Editing a minibinder against an AA1-like domain-containing protein from Mycosphaerellaceae

Target sequence: MRVTSLVSSLALLGVTSCAHPHHRARAAQSGNPDLEITKLIIDRVRNGNTTISFRLYNPDPLSGANATCTSTWVSTTKGNPQGDYELCGESKFAWAFDTYNDINNFTLNVEDRFTDPAVGDPPYDQVTVFGIAIFNKTNLVCEAMGDASCGIPNDTIVEAPIYATTA

Starting binder, 85 residues: MEEFLKDLKEILEPYPEAAKAYDRMMRSRSGDEEKFGDQIAAVLEELVKEDPGFGSMQRHLFMAYRQGRISLEEARKAMVSLANQ

Computed backbone of the complex, before any changes:
Amino acid sequence: MRVTSLVSSLALLGVTSCAHPHHRARAAQSGNPDLEITKLIIDRVRNGNTTISFRLYNPDPLSGANATCTSTWVSTTKGNPQGDYELCGESKFAWAFDTYNDINNFTLNVEDRFTDPAVGDPPYDQVTVFGIAIFNKTNLVCEAMGDASCGIPNDTIVEAPIYATTA
Amino acid sequence: MEEFLKDLKEILEPYPEAAKAYDRMMRSRSGDEEKFGDQIAAVLEELVKEDPGFGSMQRHLFMAYRQGRISLEEARKAMVSLANQ
Repeated sequence: MRVTSLVSSLALLGVTSCAHPHHRARAAQSGNPDLEITKLIIDRVRNGNTTISFRLYNPDPLSGANATCTSTWVSTTKGNPQGDYELCGESKFAWAFDTYNDINNFTLNVEDRFTDPAVGDPPYDQVTVFGIAIFNKTNLVCEAMGDASCGIPNDTIVEAPIYATTA
Repeated sequence: MEEFLKDLKEILEPYPEAAKAYDRMMRSRSGDEEKFGDQIAAVLEELVKEDPGFGSMQRHLFMAYRQGRISLEEARKAMVSLANQ
């Protein structure tokens, strides 16, 4: 496990005057680095299909996974367009819409599964991390005129903070 | 399963509508594993209504179990840990 949680002992008394600073210390909340989303594009053809594509990367040295995640659905689909998590190619990444309102307002749940020998012997050496990333007008650039397209700017990384880890 | 249900009840305690849904589910608990899983998912949908962020994360962990990516014990522990943050 990568341990940057030295400040998790920030359950120090001094934080009683600030609402939640000791539990919000970034280095102390998770031993796993955020998953990284780049090159996200979601394109809607009004009388056709909507397609999402993005790169997902796990910078944890135990993983280092990097893959393209994609899905396609009929543009008139109502509600969440996915039934289940989808794999990103042949990688161990899986993803799904956590919420989906439109191409300019959605949340992704992303996960990676990788081997960490420190947690146990096979088959109990598998770690899964779960992250969440929010997309809206603050981080998406959109063009719309019948057909529509939204994406994150080139060279922008959107972090998916890890909210749960299983082993 | 019984350990999971005990912990789920505690996780739902702060959420009146999800807690009511949990109680209704337990009174009419299906003996069919898939149908009972659907009942649990429906209770988690009530949690999503009351606390969308927290609820969706809890639902996600349970669904990872249902879809075979993690064990029930792994889901239980992660859901409890998340609730204690």

The site lay mostly on the target's strands and adjoining loops. It included a hydrophobic patch (Phe130, Ile132, Tyr163), polar side chains (Asp98, Asn109, Glu111), a loop carrying Tyr85, and the chain's end (Thr166, Ala167). The binder faced it with helices 4 and 5 and the loop between them.

Nothing here was measured: the structures came from a prediction model, and every effect on binding from its assessment of the interface. Each design was compared with the reference, meaning the best design so far, initially the starting binder. All edits were on the binder.

1. The first edit was glutamate 74 to phenylalanine, in helix 5, where the glutamate lay against the target's Thr166 and Ala167. For binding to the target, this was predicted to be very harmful. No reliable bound arrangement emerged, so there were no new contacts to read. A rigid aromatic ring may have been too bulky beside the end of the target chain.

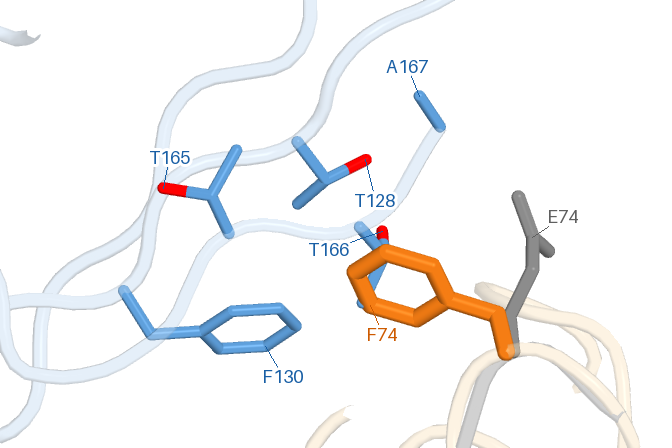
Glutamate 74 to phenylalanine, overlaid on the earlier pose near target Thr166 and Ala167, with the old side chain gray, the new one orange and target residues blue. Dashes in these pictures mark polar contacts in a single prediction; the text goes by what most predictions agree on, which may be fewer bonds.

2. Next came methionine 57 to glutamine, in helix 4, where the methionine packed against target Ile132 and Tyr163. Predicted binding after this edit was essentially unchanged. The glutamine kept Tyr163 but not Ile132, and the binder's His60 lost touch with target Phe130. A flexible, unbranched side chain of similar length seemed an adequate substitute despite its polar tip.

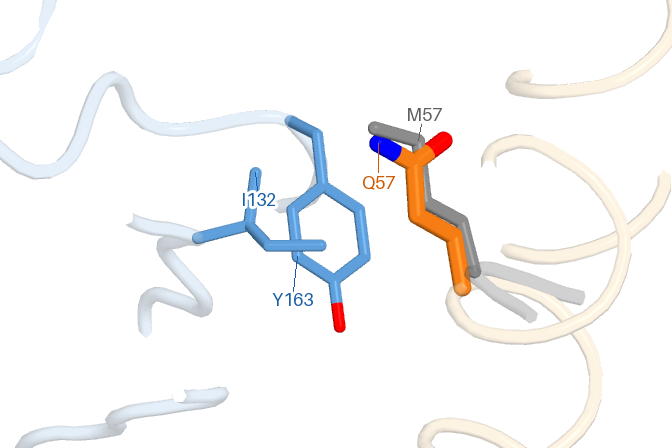
Methionine 57 to glutamine, with target Ile132 and Tyr163.

3. This design changed leucine 61 to methionine, at a helix 4 position resting on target Phe130 and Ala164. Upon this edit, the complex was predicted to form less readily. Methionine reached the same partners, while the binder's Glu74 lost target Ala167. Leucine's compact, branched shape probably fitted the patch more snugly.

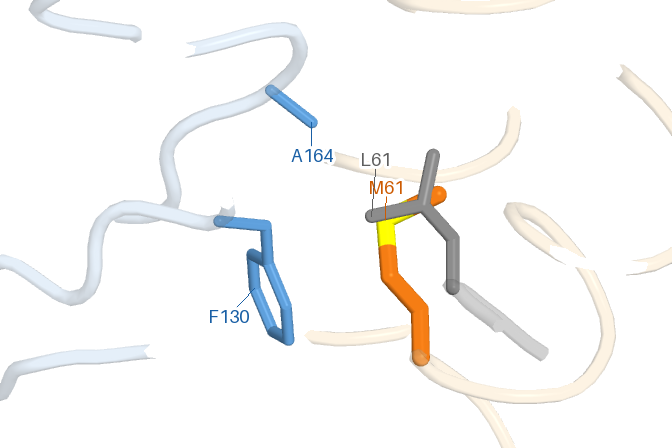
Leucine 61 to methionine, with target Phe130 and Ala164.

4. The edit here was histidine 60 to methionine, in helix 4. The histidine touched target Tyr85, Asn109, Phe130 and Tyr163, hydrogen bonding to Asn109 and Tyr163. For predicted binding, the edit was highly beneficial, and this design became the reference.

The binder shifted, and Met60 packed against target Gly83, Tyr85 and Asn109, with a backbone hydrogen bond to Tyr85. The binder's Leu61 gained target Tyr163, while its Gln67 met target Asp84 and hydrogen bonded to the Tyr85 backbone. A flexible, nonpolar side chain apparently let the helix settle against the Tyr85 loop, outweighing the histidine's lost hydrogen bonds.

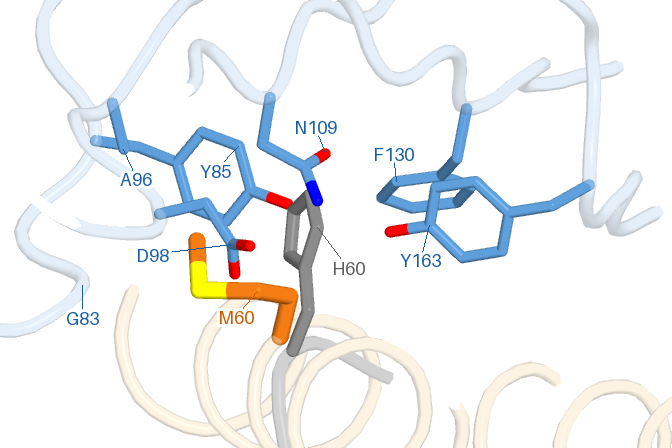
Histidine 60 to methionine, with target Gly83, Tyr85, Asn109, Phe130 and Tyr163.

5. This design tried methionine 57 to tryptophan, at the position touching target Ile132 and Tyr163. Binding after the edit was predicted to be reduced. The tryptophan held only Tyr163, the pose moved, and the binder's Leu61 lost its own contact with that tyrosine. The large ring may have pushed the helix out of position.

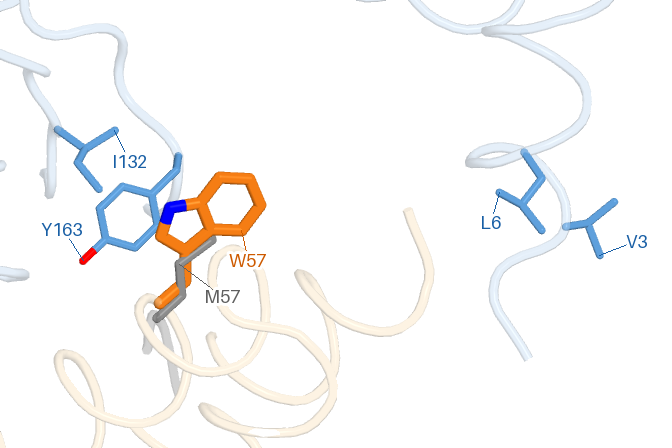
Methionine 57 to tryptophan, with target Val3, Leu6, Ile132 and Tyr163.

6. Next was glycine 53 to glutamate, at a helix 4 position with no consistent target contact. The modelled complex formed about as readily as the reference. The pose shifted, but the glutamate only grazed target Arg24, so the opposite charges probably never formed a useful pair.

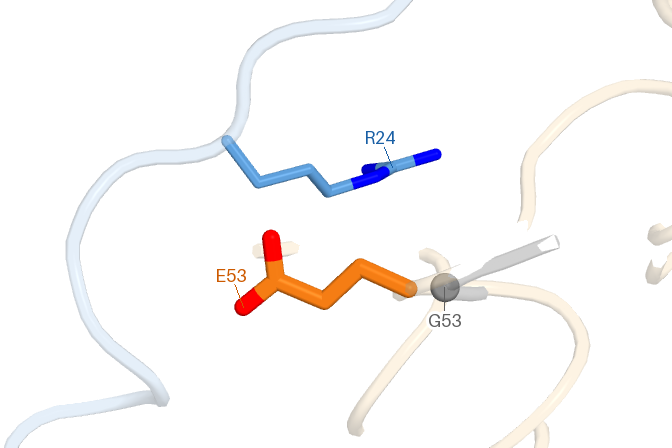
Glycine 53 to glutamate, with target Arg24.

7. This edit was lysine 35 to valine, in helix 3, where the lysine had no lasting contact with the target. For predicted binding, it was inconsequential. Although the pose moved, valine found no partner either, as expected for a position away from the interface.

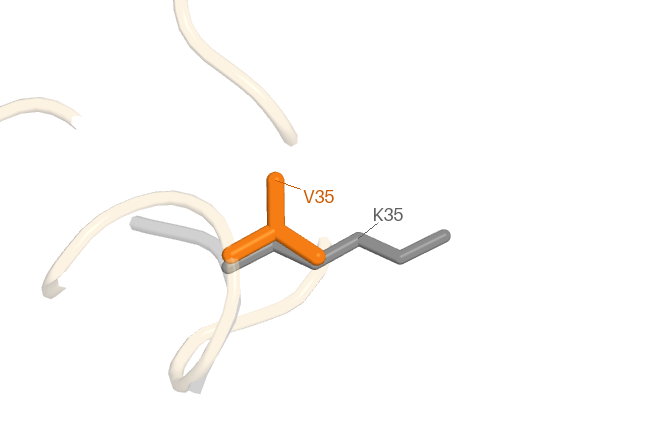
Lysine 35 to valine, with no target residue near enough to draw.

8. The edit was methionine 57 to valine, again replacing the side chain that spanned target Ile132 and Tyr163. Computed binding was reduced. Valine kept only Tyr163, but so had the tolerated glutamine on the starting binder, so losing Ile132 was an incomplete explanation. Valine's short, beta-branched shape, which also suits helices poorly, may have been the problem.

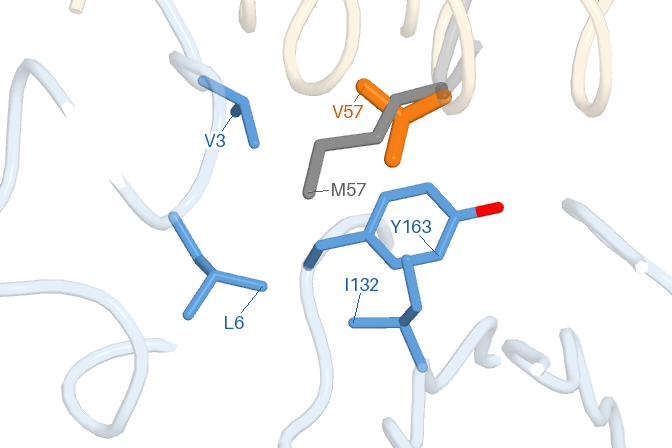
Methionine 57 to valine, with target Val3, Leu6, Ile132 and Tyr163.

9. This design changed lysine 77 to arginine, in helix 5, where the lysine had no regular target partner. Upon this edit, the complex was predicted to form about as readily. In a shifted pose, the arginine hydrogen bonded to the backbone of target Ala167, while the binder's Arg69 lost its backbone hydrogen bond to target Arg113. Gain and loss may have cancelled.

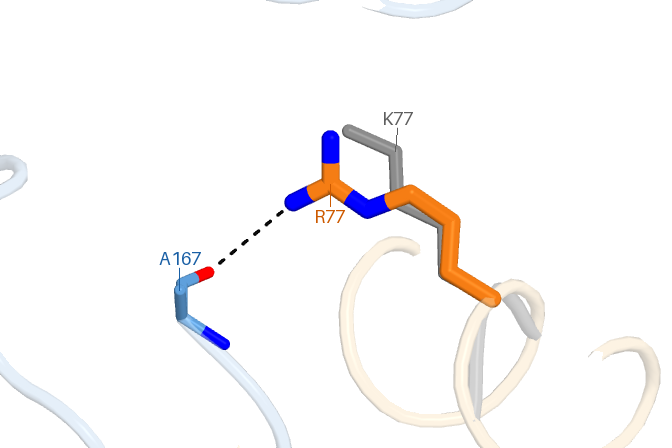
Lysine 77 to arginine, with the old binder overlaid on the new pose beside target Ala167.

10. Two helix 4 edits came together: methionine 60 to histidine and methionine 63 to lysine. Met60 sat against target Gly83, Tyr85 and Asn109, while Met63 only brushed the Gly83 to Tyr85 loop. For binding, the pair was predicted to be harmful.

The binder moved, with His60 hydrogen bonding to target Asp98 and Asn109, and Lys63 bonding to the target's Gly83 backbone and lying against Tyr85. Design 4 suggested that restoring histidine was costly, but the lysine's own effect could not be separated.

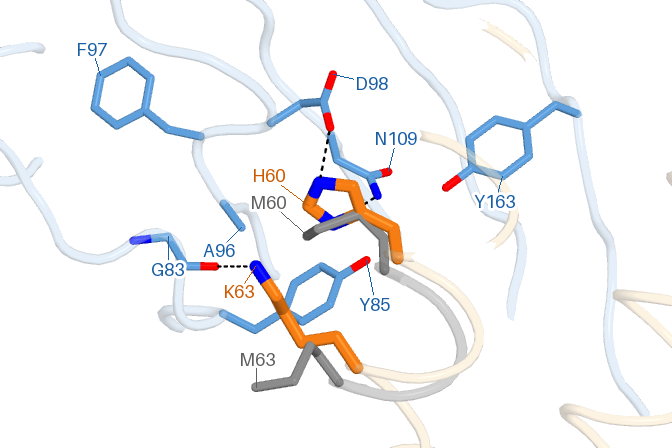
Methionine 60 to histidine and methionine 63 to lysine, with target Gly83, Tyr85, Asp98 and Asn109.

11. Next came arginine 69 to methionine, in the loop between helices 4 and 5. The arginine formed a salt bridge with target Glu111, packed against Tyr85 and Ala94, and made backbone-mediated hydrogen bonds with Lys92 and Arg113. Predicted binding after this edit was sharply reduced, and the model found no convincing placement for the binder. Methionine could mimic arginine's aliphatic stem but not its charged, hydrogen-bonding tip, which probably anchored this loop.

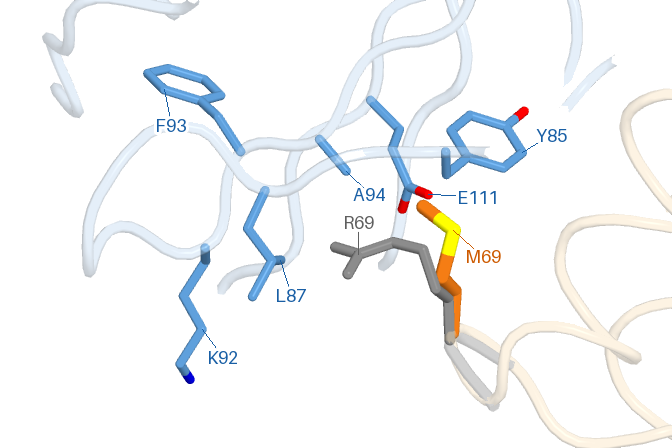
Arginine 69 to methionine, overlaid on the earlier pose near target Tyr85, Lys92, Ala94 and Glu111.

12. This design combined glycine 53 to glutamate with methionine 63 to isoleucine. Gly53 had no stable partner, and Met63 skimmed target Gly83, Asp84 and Tyr85. The complex was predicted to form more readily, and both edits entered the reference.

In the shifted pose, Ile63 packed against target Gly83 and Tyr85, though the binder's Gln67 lost a hydrogen bond to target Asp84. Glu53 made no lasting contact and had been neutral alone in design 6. The gain therefore probably came from isoleucine seating more firmly on the loop.

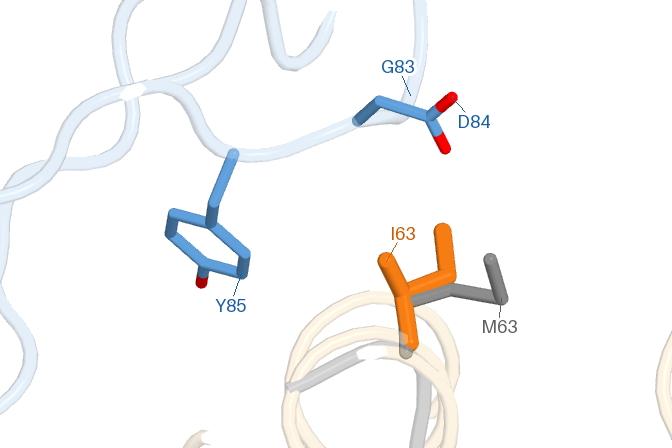
Methionine 63 to isoleucine, with target Gly83, Asp84 and Tyr85.

13. The edit was serine 56 to glycine, in helix 4, where the serine hydrogen bonded to target Asp98. For predicted binding, this was beneficial, and the design became the reference. Glycine hardly reached Asp98. The binder's Gln85 gained a hydrogen bond to the backbone of target Tyr163, while its Arg69 and Ile70 lost target Ala94 and Thr128, respectively. These contacts did not clearly explain the gain, though removing the side chain may have let the helix settle more comfortably.

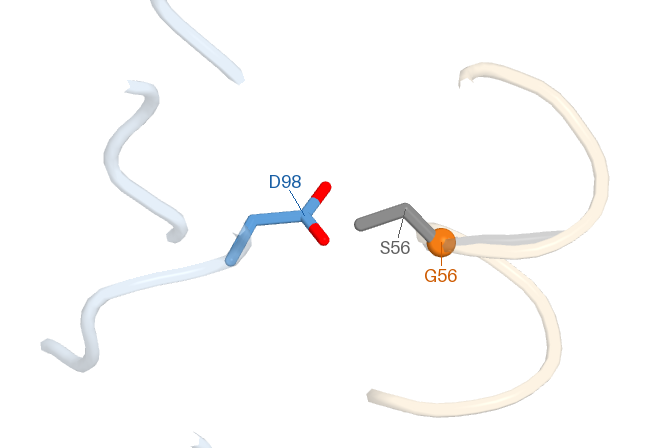
Serine 56 to glycine, with the old binder overlaid on the new pose beside target Asp98.

14. This design paired arginine 59 to tyrosine, in helix 4, with leucine 82 to serine, in helix 5. Arg59 formed a salt bridge with target Asp98 and hydrogen bonded to its backbone, while Leu82 packed against target Tyr163. Binding after these edits was predicted to be greatly reduced.

Tyr59 found no steady partner, and Ser82 scarcely met Tyr163. As the pose changed, the binder's Met60 lost target Asp98 and its Ile63 left the Tyr85 loop, although its Arg69 and Ile70 picked up target Lys92 and Thr128. Losing the charge pair, the hydrophobic contact or both could have been responsible.

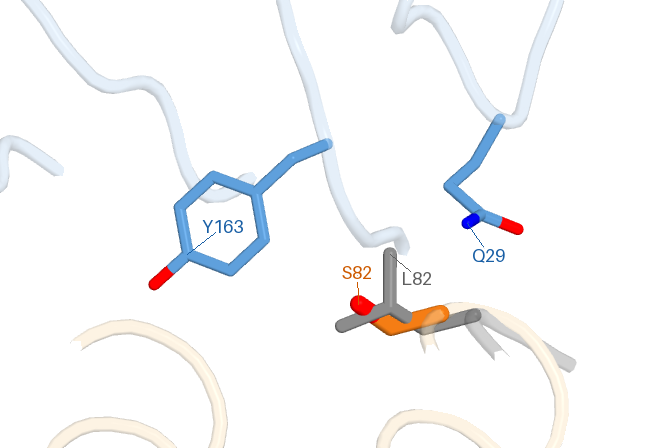
Leucine 82 to serine, with target Gln29 and Tyr163.

15. This edit was glutamate 74 to serine, at the position lying against target Thr166 and Ala167. The modelled complex formed about as readily as before. Serine retained only Thr166. Neither the charge nor the Ala167 contact seemed essential, suggesting that phenylalanine's bulk had been the trouble in design 1.

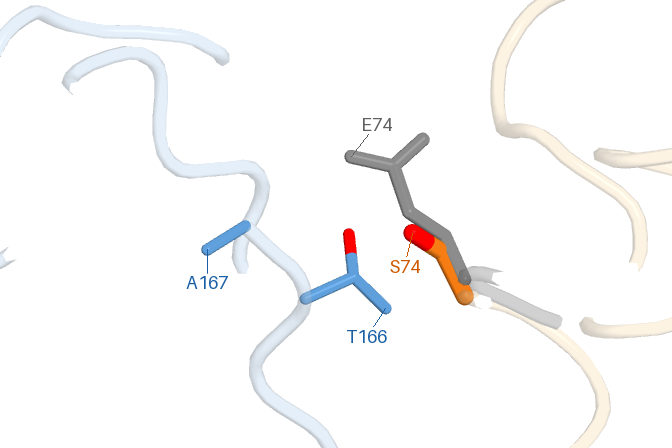
Glutamate 74 to serine, with target Thr166 and Ala167.

The best overall was design 13, carrying glycine 53 to glutamate, serine 56 to glycine, histidine 60 to methionine and methionine 63 to isoleucine. It had a confidently modelled interface and was predicted to bind far better than the starting binder.

Final sequence: MEEFLKDLKEILEPYPEAAKAYDRMMRSRSGDEEKFGDQIAAVLEELVKEDPEFGGMQRMLFIAYRQGRISLEEARKAMVSLANQ

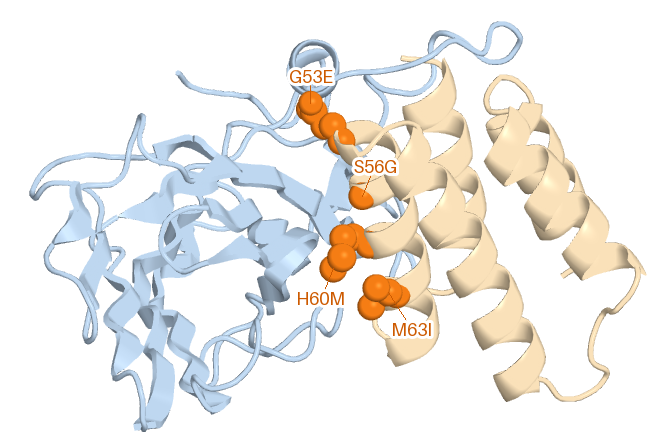
The whole final complex, with the target pale blue, the binder pale orange and side chains that differ from the start as orange spheres.

For this target, the predictions favored nonpolar packing along helix 4: methionine at binder position 60 and probably isoleucine at 63 against the target's Tyr85 loop, with leucine at 61 on target Phe130 and Tyr163. They favored arginine at 69 opposite target Glu111, glycine over serine at 56, and a flexible, unbranched side chain at 57. The binder's Arg59 and Leu82, facing target Asp98 and Tyr163, were worth keeping, though they were only tested together. Binder positions 35, 53 and 77 tolerated the edits tried.

The predictions argued against histidine at 60, methionine at 61 or 69, tryptophan or valine at 57, and a bulky ring at 74, where glutamate or serine sufficed.